Designing a minibinder against a gammaproteobacterial gamma-glutamylcyclotransferase

The landmark of this site on gamma-glutamylcyclotransferase is a proline, set in a surface loop between a helix and a beta strand. All effects on binding described here, like the structures behind them, come from computation rather than experiment.

Target sequence: MQWYFAYGSNMNLARMQARGMTVLEALPGHLPGYSLCFNKRAADRSPGRAYANIRHQREGRVEGVLYRLADAGEIAKLDHFEGTPIYYSRECLPIVAAHGVQPAWVYIANPVFREEGLLPSADYLAHLLAGRELLSEDYWSTLSAWPVHPD

Starting binder, 93 residues: MKVFESLEEAKEYLDELIDSLNLVPDPDDKELKEKLRKAEYELLAEAEEKGYEVQRSIAVPAKDKDGNLVALLFVIGYNEETGKAVVLIKEVK

In silico complex, binder last:
Amino acid sequence: MQWYFAYGSNMNLARMQARGMTVLEALPGHLPGYSLCFNKRAADRSPGRAYANIRHQREGRVEGVLYRLADAGEIAKLDHFEGTPIYYSRECLPIVAAHGVQPAWVYIANPVFREEGLLPSADYLAHLLAGRELLSEDYWSTLSAWPVHPD
Amino acid sequence: MKVFESLEEAKEYLDELIDSLNLVPDPDDKELKEKLRKAEYELLAEAEEKGYEVQRSIAVPAKDKDGNLVALLFVIGYNEETGKAVVLIKEVK
């Protein structure tokens, strides 16, 4: 599978390119039945710090960037940066895009790294905000107002 | 390998199994983490060779009943033509 849905820091295309990812297309996409959260605990146990995750929520909707990668093997490059399969796992989920429903890889935080009551750093959130041109105005506004860790 | 009549049944089985495990939050074992990455790619290839499209891959560090660290790797595969799914399991130590 050469499709990848980014809802976190990889919505920043410059970050994807810096990680050596060959991206053929970047499209708006969304995932119904999930909501965005920041409950993935930092592996170094930084207090109060969190990274993006998604969780089931029947009325929820997660927006993000749907990437078409160079080939089916390209996703393996991201596994290294995501700490897969230990920190994040990959799941194939139906992403809604303008061309229809597109199955794509999605990274989801493993249960042992989930913790409630955490906040993202402002620097981390800025990577999500870099996806602005592919997000709806309302969704981007919600991200822009998201609480950040005081450090 | 366990075979299921639907992808939803396979997903429910895996979620229930993980919920029953005594999870280890961070094994702090670099060598085990590298073994898990290699084992993941081998298990993904096994699913594809058996005619299943991989739907999920997850590693779960846990303790057995004796308190020993084990790492369980799970892969869910799906065959669209038959509508059947599988859960492949590998223990890594």

In the starting model, the binder's strand 2 pairs with the target strand at Arg90 and Cys92, while its helix 2 lies against the target's Pro85 and Ile86. Each step mutates the parent, meaning the best design so far. Mutations are always in the binder.

Step 1. Val24Ala+Leu44Phe+Ala62Pro is predicted to boost binding and becomes the parent. Loop position 24 only grazes the target's Val112 before and after, position 44 in helix 2 likewise grazes Arg90, and loop position 62 stays off the target. The binder's Asp26 and Lys33 gain contacts with the target's Tyr87, so the benefit may be indirect. No single mutation can take the credit.

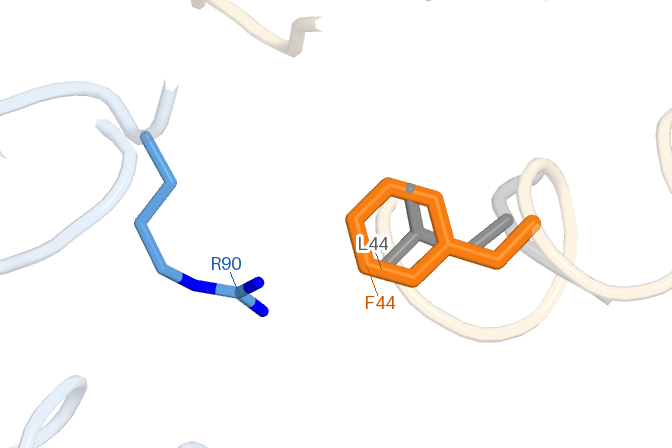
Leu44Phe beside Arg90, with the old side chain gray, the new one orange and target residues blue. The close-ups each come from a single predicted structure, whose polar contacts are dashed; some don't hold up in repeat predictions, and the text doesn't count them.

Step 2. Ala59Glu is predicted to diminish binding sharply, so the parent stays. Ala59, in strand 2, rests against the target's Pro85 and hydrogen-bonds through its backbone to Pro85 and Asn110. With glutamate, the binder cannot be placed reliably on the target. A longer, charged side chain probably suits this close, nonpolar spot poorly.

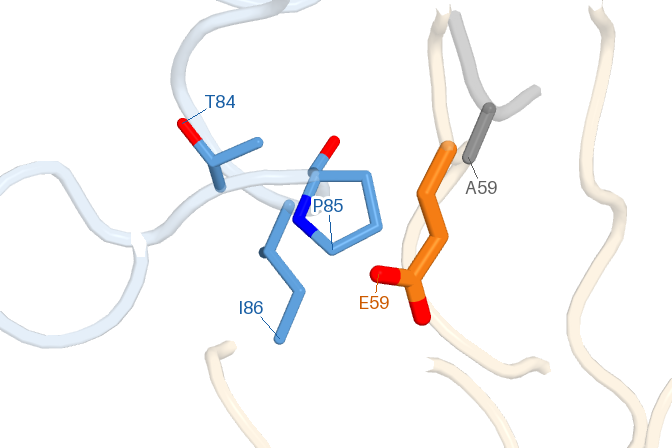
Ala59Glu with the target's Thr84, Pro85 and Ile86.

Step 3. With Glu40Met, the design is predicted to bind more tightly, and it takes over as parent. Glu40, in helix 2, touched the target's Pro85 but sat near the like charge of Asp79. Methionine removes that charge and lies against both Thr84 and Pro85. Less repulsion and better nonpolar packing plausibly outweigh the hydrogen bond lost between the binder's Tyr41 and the target's Arg90.

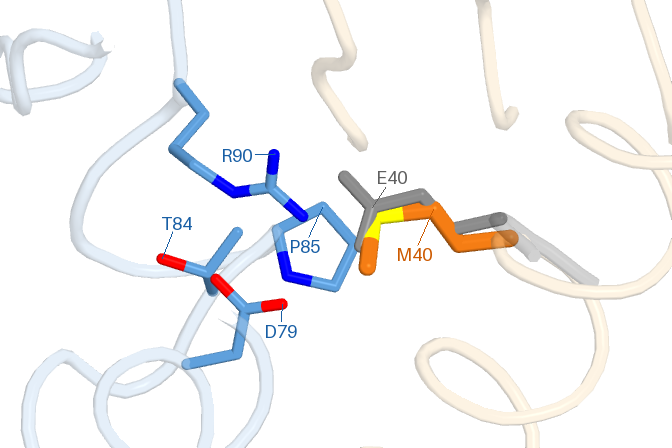
Glu40Met with the target's Asp79, Thr84, Pro85 and Arg90.

Step 4. Glu34Asn leaves predicted binding essentially unchanged and is not kept. Although position 34 is in helix 2, neither side chain makes lasting contact with the target, so there seems little to gain or lose by removing the charge.

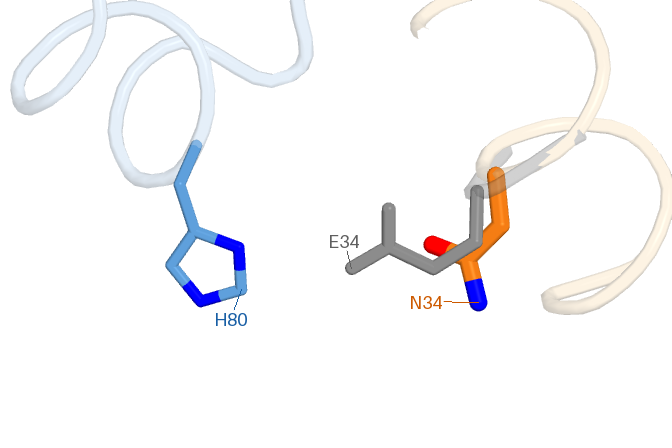
Glu34Asn with the target's His80.

Step 5. Asp28Ser makes no real difference to predicted binding, and the parent stands. In these models neither aspartate nor serine at this loop position engages the target consistently, which fits the neutral result.

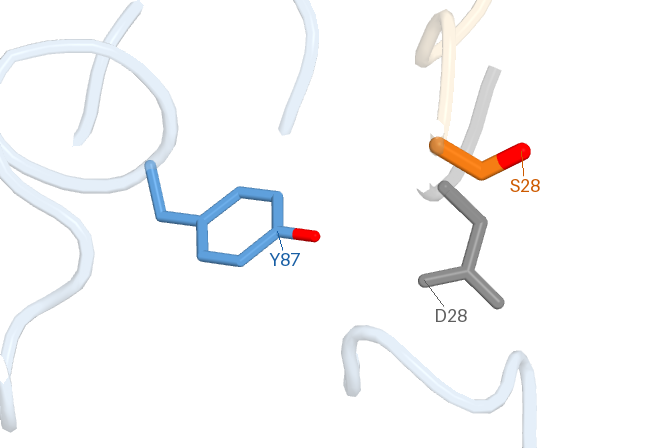
Asp28Ser with the target's Tyr87.

Step 6. The Tyr41Ser variant is predicted to bind much more weakly and is dropped. From helix 2, the tyrosine reaches the target's Ala76 and hydrogen-bonds to Asp79. Serine also has a hydroxyl but is apparently too short to reach either. The binder's Phe44 now meets Arg90, but Met40 loses Thr84 and Leu73 loses Pro85, suggesting that the tyrosine also helps seat its neighbors.

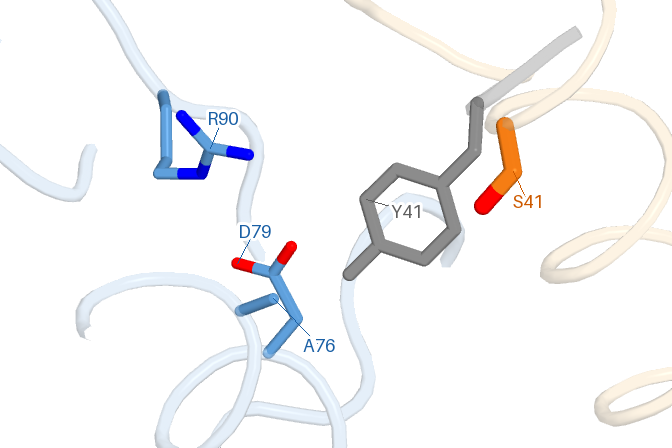
Tyr41Ser with the target's Ala76, Asp79 and Arg90.

Step 7. Glu34Ser is predicted to bind about as well as the parent, which remains in place. Serine, like glutamate and asparagine, stays clear of the target. This helix position seems tolerant of different polar side chains.

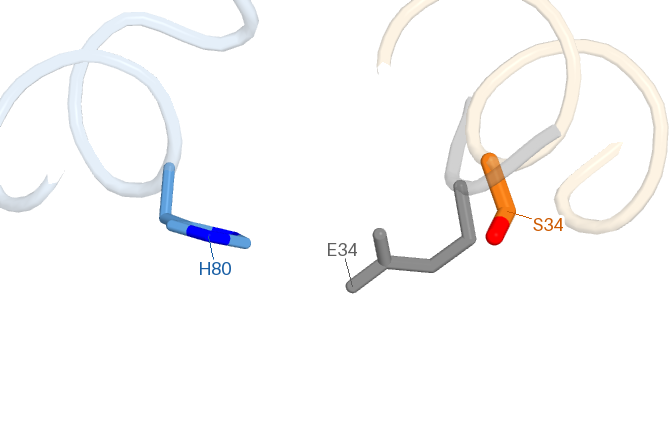
Glu34Ser with the target's His80.

Step 8. Pro61Ile is predicted to boost binding and is carried forward. The proline, in the loop after strand 2, touched the target's Val112, whereas the isoleucine has no consistent partner in this model. The contacts do not explain the gain, though freeing the backbone from the proline ring might help.

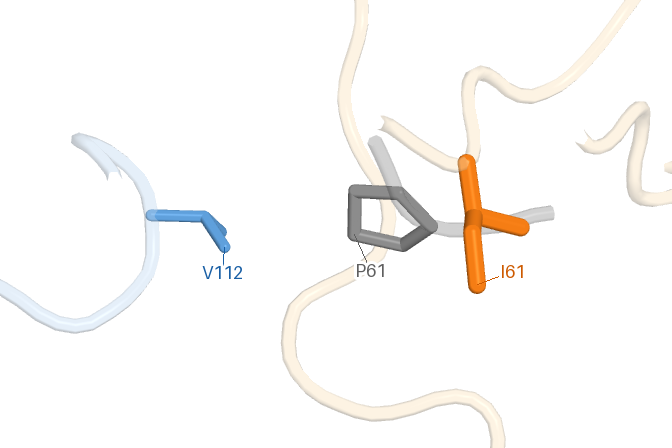
Pro61Ile with the target's Val112.

Step 9. For Leu36Phe, the prediction is weaker binding, so leucine stays. Leu36, in helix 2, leans on the target's Ile86. Phenylalanine reaches Pro85 as well, but the binder's Leu23 loses contact with Val112. The rigid, bulky ring may nudge the binder out of position, so touching more of the target is not necessarily a benefit.

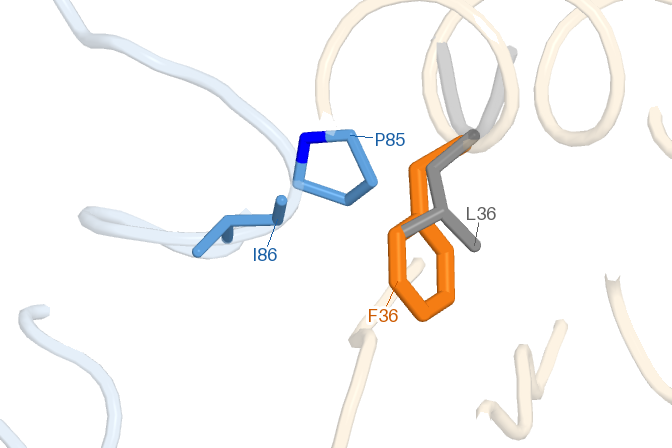
Leu36Phe with the target's Pro85 and Ile86.

Step 10. Pro25Val+Gln55Gly+Arg56Leu is predicted to diminish binding greatly and is discarded. Val25, in a loop, makes only glancing contact with the target's Arg41, Arg45 and Val112, where proline had no regular partner. In strand 2, Gly55 keeps the backbone hydrogen bond to Cys92, and Leu56 still touches Glu91 but cannot form arginine's salt bridge. The lost charge pair and glycine's poor strand propensity are both plausible causes, and this step cannot separate them.

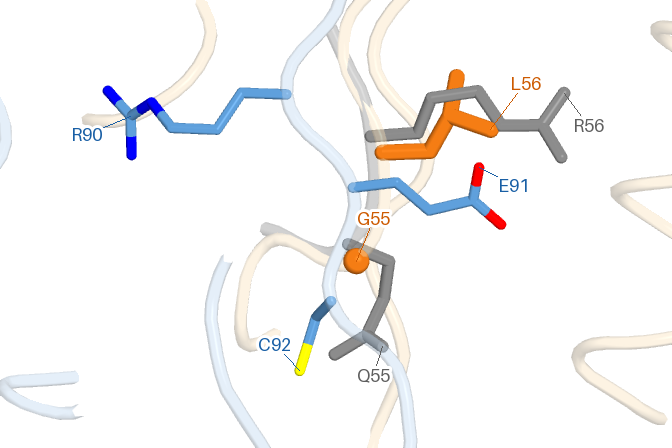
Gln55Gly+Arg56Leu with the target's Arg90, Glu91 and Cys92.

Step 11. Leu32Ala has no appreciable effect on predicted binding and is not adopted. Neither residue at this helix 2 position holds a contact with the target, and alanine suits a helix well, so the trimming appears harmless.

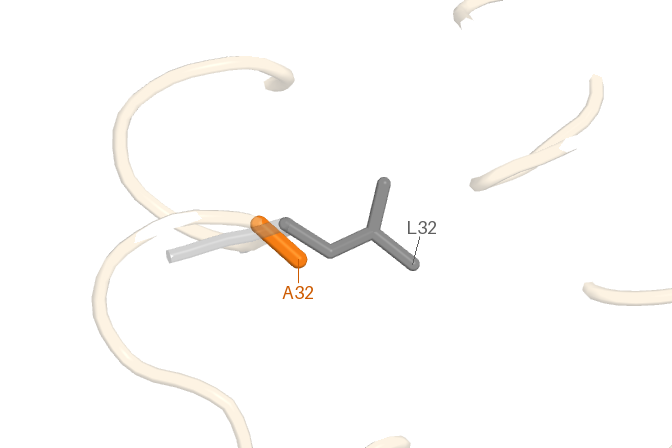
Leu32Ala, with no target residue near enough to draw.

Step 12. Leu23Phe+Val54Glu+Gln55Met is predicted to bind far more weakly than the parent, which is retained. Loop position 23 touches the target's Val112 with either side chain. In strand 2, Val54 lay against Trp105, while Glu54 contacts Cys92 instead. Met55 picks up Trp105 and keeps the backbone bond to Cys92. Trading a strand-favoring, nonpolar valine for a charge may be the main cost, but that mutation is not tested alone.

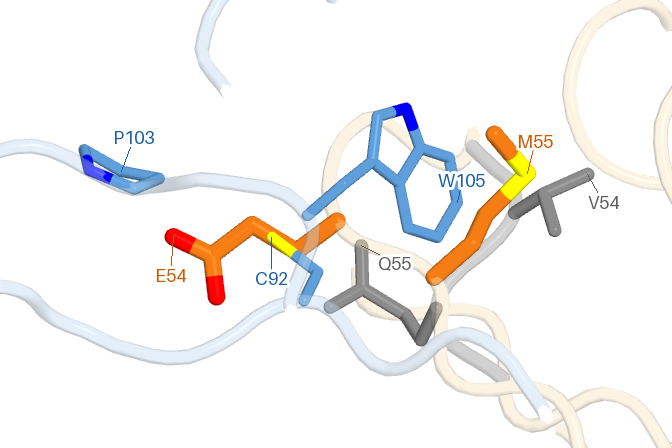
Val54Glu+Gln55Met with the target's Cys92, Pro103 and Trp105.

Step 13. Ile58Phe is predicted to diminish binding severely, and isoleucine is kept. This strand 2 residue sits against the target's Ser89 and Asn110. Phenylalanine retains both and adds Pro111, so lost contacts are not the explanation. The ring may be too large to let the paired strands settle, and it lacks isoleucine's strand-friendly beta branching.

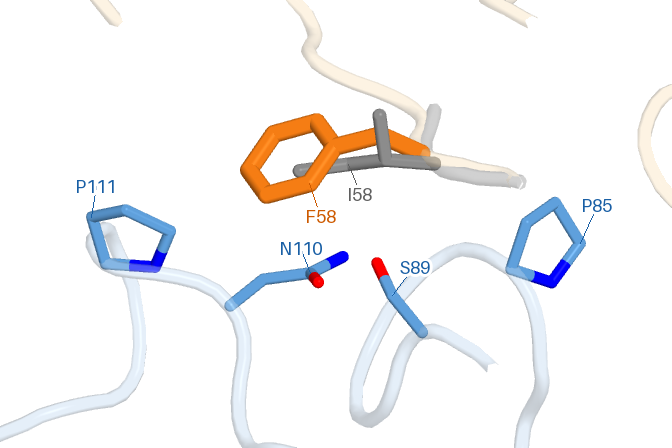
Ile58Phe with the target's Pro85, Ser89, Asn110 and Pro111.

Step 14. Ala59Phe is predicted to bind more weakly, leaving the parent unchanged. The ring touches the target's Pro85 and Ile86, and the backbone bond to Asn110 survives, but the one to Pro85 is gone. The binder's Ile58 gains Pro111, while its Asp26 loses the hydrogen bond to Tyr87, Tyr41 loses Ala76 and Val54 loses Trp105. Together with Ala59Glu, this suggests that the position needs a small side chain, with a charged one worse than a nonpolar one.

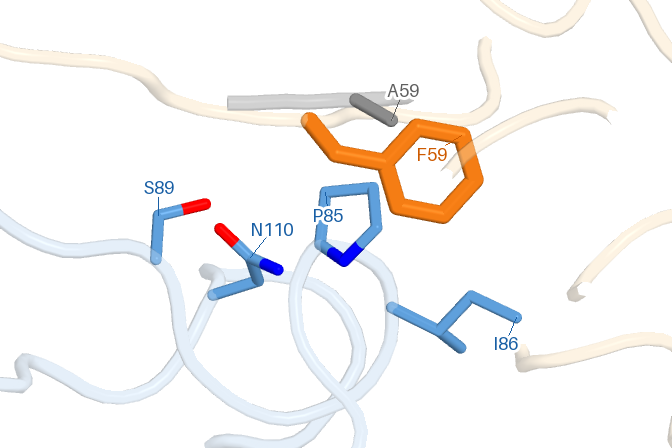
Ala59Phe with the target's Pro85, Ile86, Ser89 and Asn110.

Step 15. Lys33Ile+Leu36Glu+Val60Ala is predicted to boost binding and becomes the new parent. In helix 2, Ile33 gives up lysine's hydrogen bond to the target's Tyr87, but still touches Ile86 and Tyr87 and adds Gly83. Glu36 reaches Pro85 as well as Ile86, as phenylalanine did, though with a slimmer, flexible chain. Position 60, in strand 2, stays off the target.

The binder's Arg37 also gains a hydrogen bond to the backbone of Asp79, and Ala59 and Ile61 now meet Ile86, while Asp26 loses its bond to Tyr87 and its contact with Phe113. A closer fit around the target loop could explain the gain, which belongs to the mutations as a set.

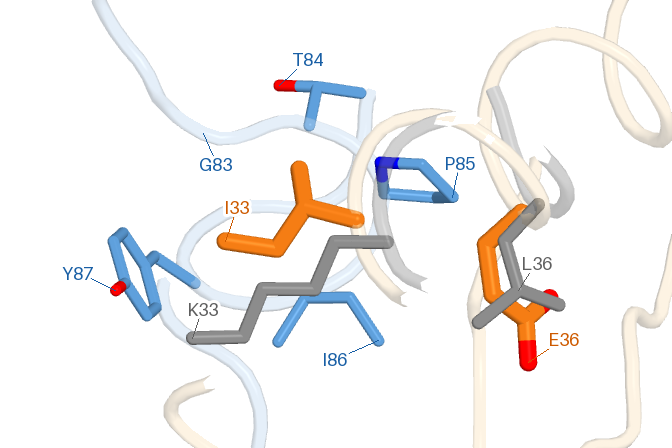
Lys33Ile+Leu36Glu with the target's Gly83, Thr84, Pro85, Ile86 and Tyr87.

Step 16. With Lys11Ile+Glu34Phe+Gln55Arg, the binder is predicted to bind much more weakly, and the parent stays. Ile11, in helix 1, loses lysine's salt bridge to the target's Glu91. Phe34 remains out of contact, and Arg55 keeps the backbone bond to Cys92 while adding contact with that residue. The broken salt bridge is a reasonable suspect. However, every variant that replaces Gln55 fares badly, always alongside other mutations, so that position may share the blame.

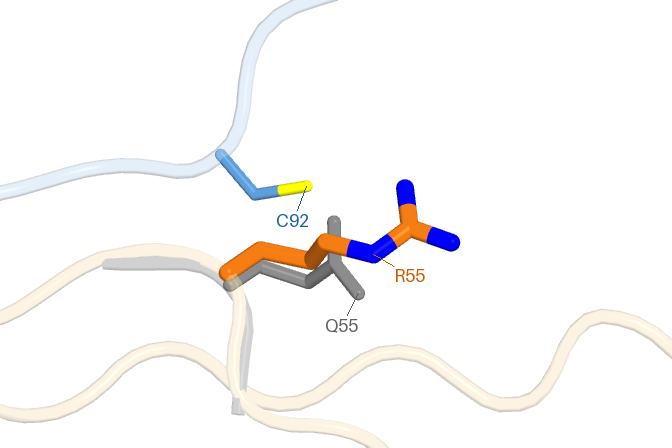
Gln55Arg with the target's Cys92.

The best design overall comes from step 15 and carries Val24Ala+Lys33Ile+Leu36Glu+Glu40Met+Leu44Phe+Val60Ala+Pro61Ile+Ala62Pro. It is predicted to bind far more tightly than the starting binder, and its interface is modelled with confidence.

Final sequence: MKVFESLEEAKEYLDELIDSLNLAPDPDDKELIEKERKAMYELFAEAEEKGYEVQRSIAAIPKDKDGNLVALLFVIGYNEETGKAVVLIKEVK

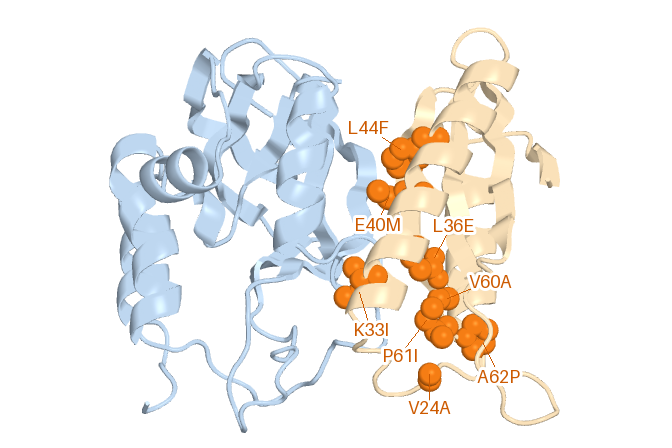
The final complex, with the target pale blue, the binder pale orange and side chains that differ from the start as orange spheres.

For this target, the predictions favor a binder strand whose backbone pairs with Cys92, Arg90 and Pro85. Along that strand, they favor a small residue at binder position 59 and isoleucine over phenylalanine at 58. Keeping Val54 against the target's Trp105, Gln55 in the strand, and the positive Lys11 and Arg56 beside the target's Glu91 looks prudent, although that evidence comes from combined mutations.

From helix 2, the predictions favor uncharged methionine at 40 over the target's Thr84 and Pro85, and a tyrosine at 41 long enough to hydrogen-bond to Asp79. Ile33 and Glu36 cover the target loop in the best model, with Arg37 bonding to the backbone of Asp79 and Thr84. Binder positions 28, 32 and 34 tolerate the single mutations tried. The things to avoid are a negative charge at 40 beside the target's Asp79, a charged or bulky residue at 59, a short side chain at 41, and phenylalanine at 36 or 58.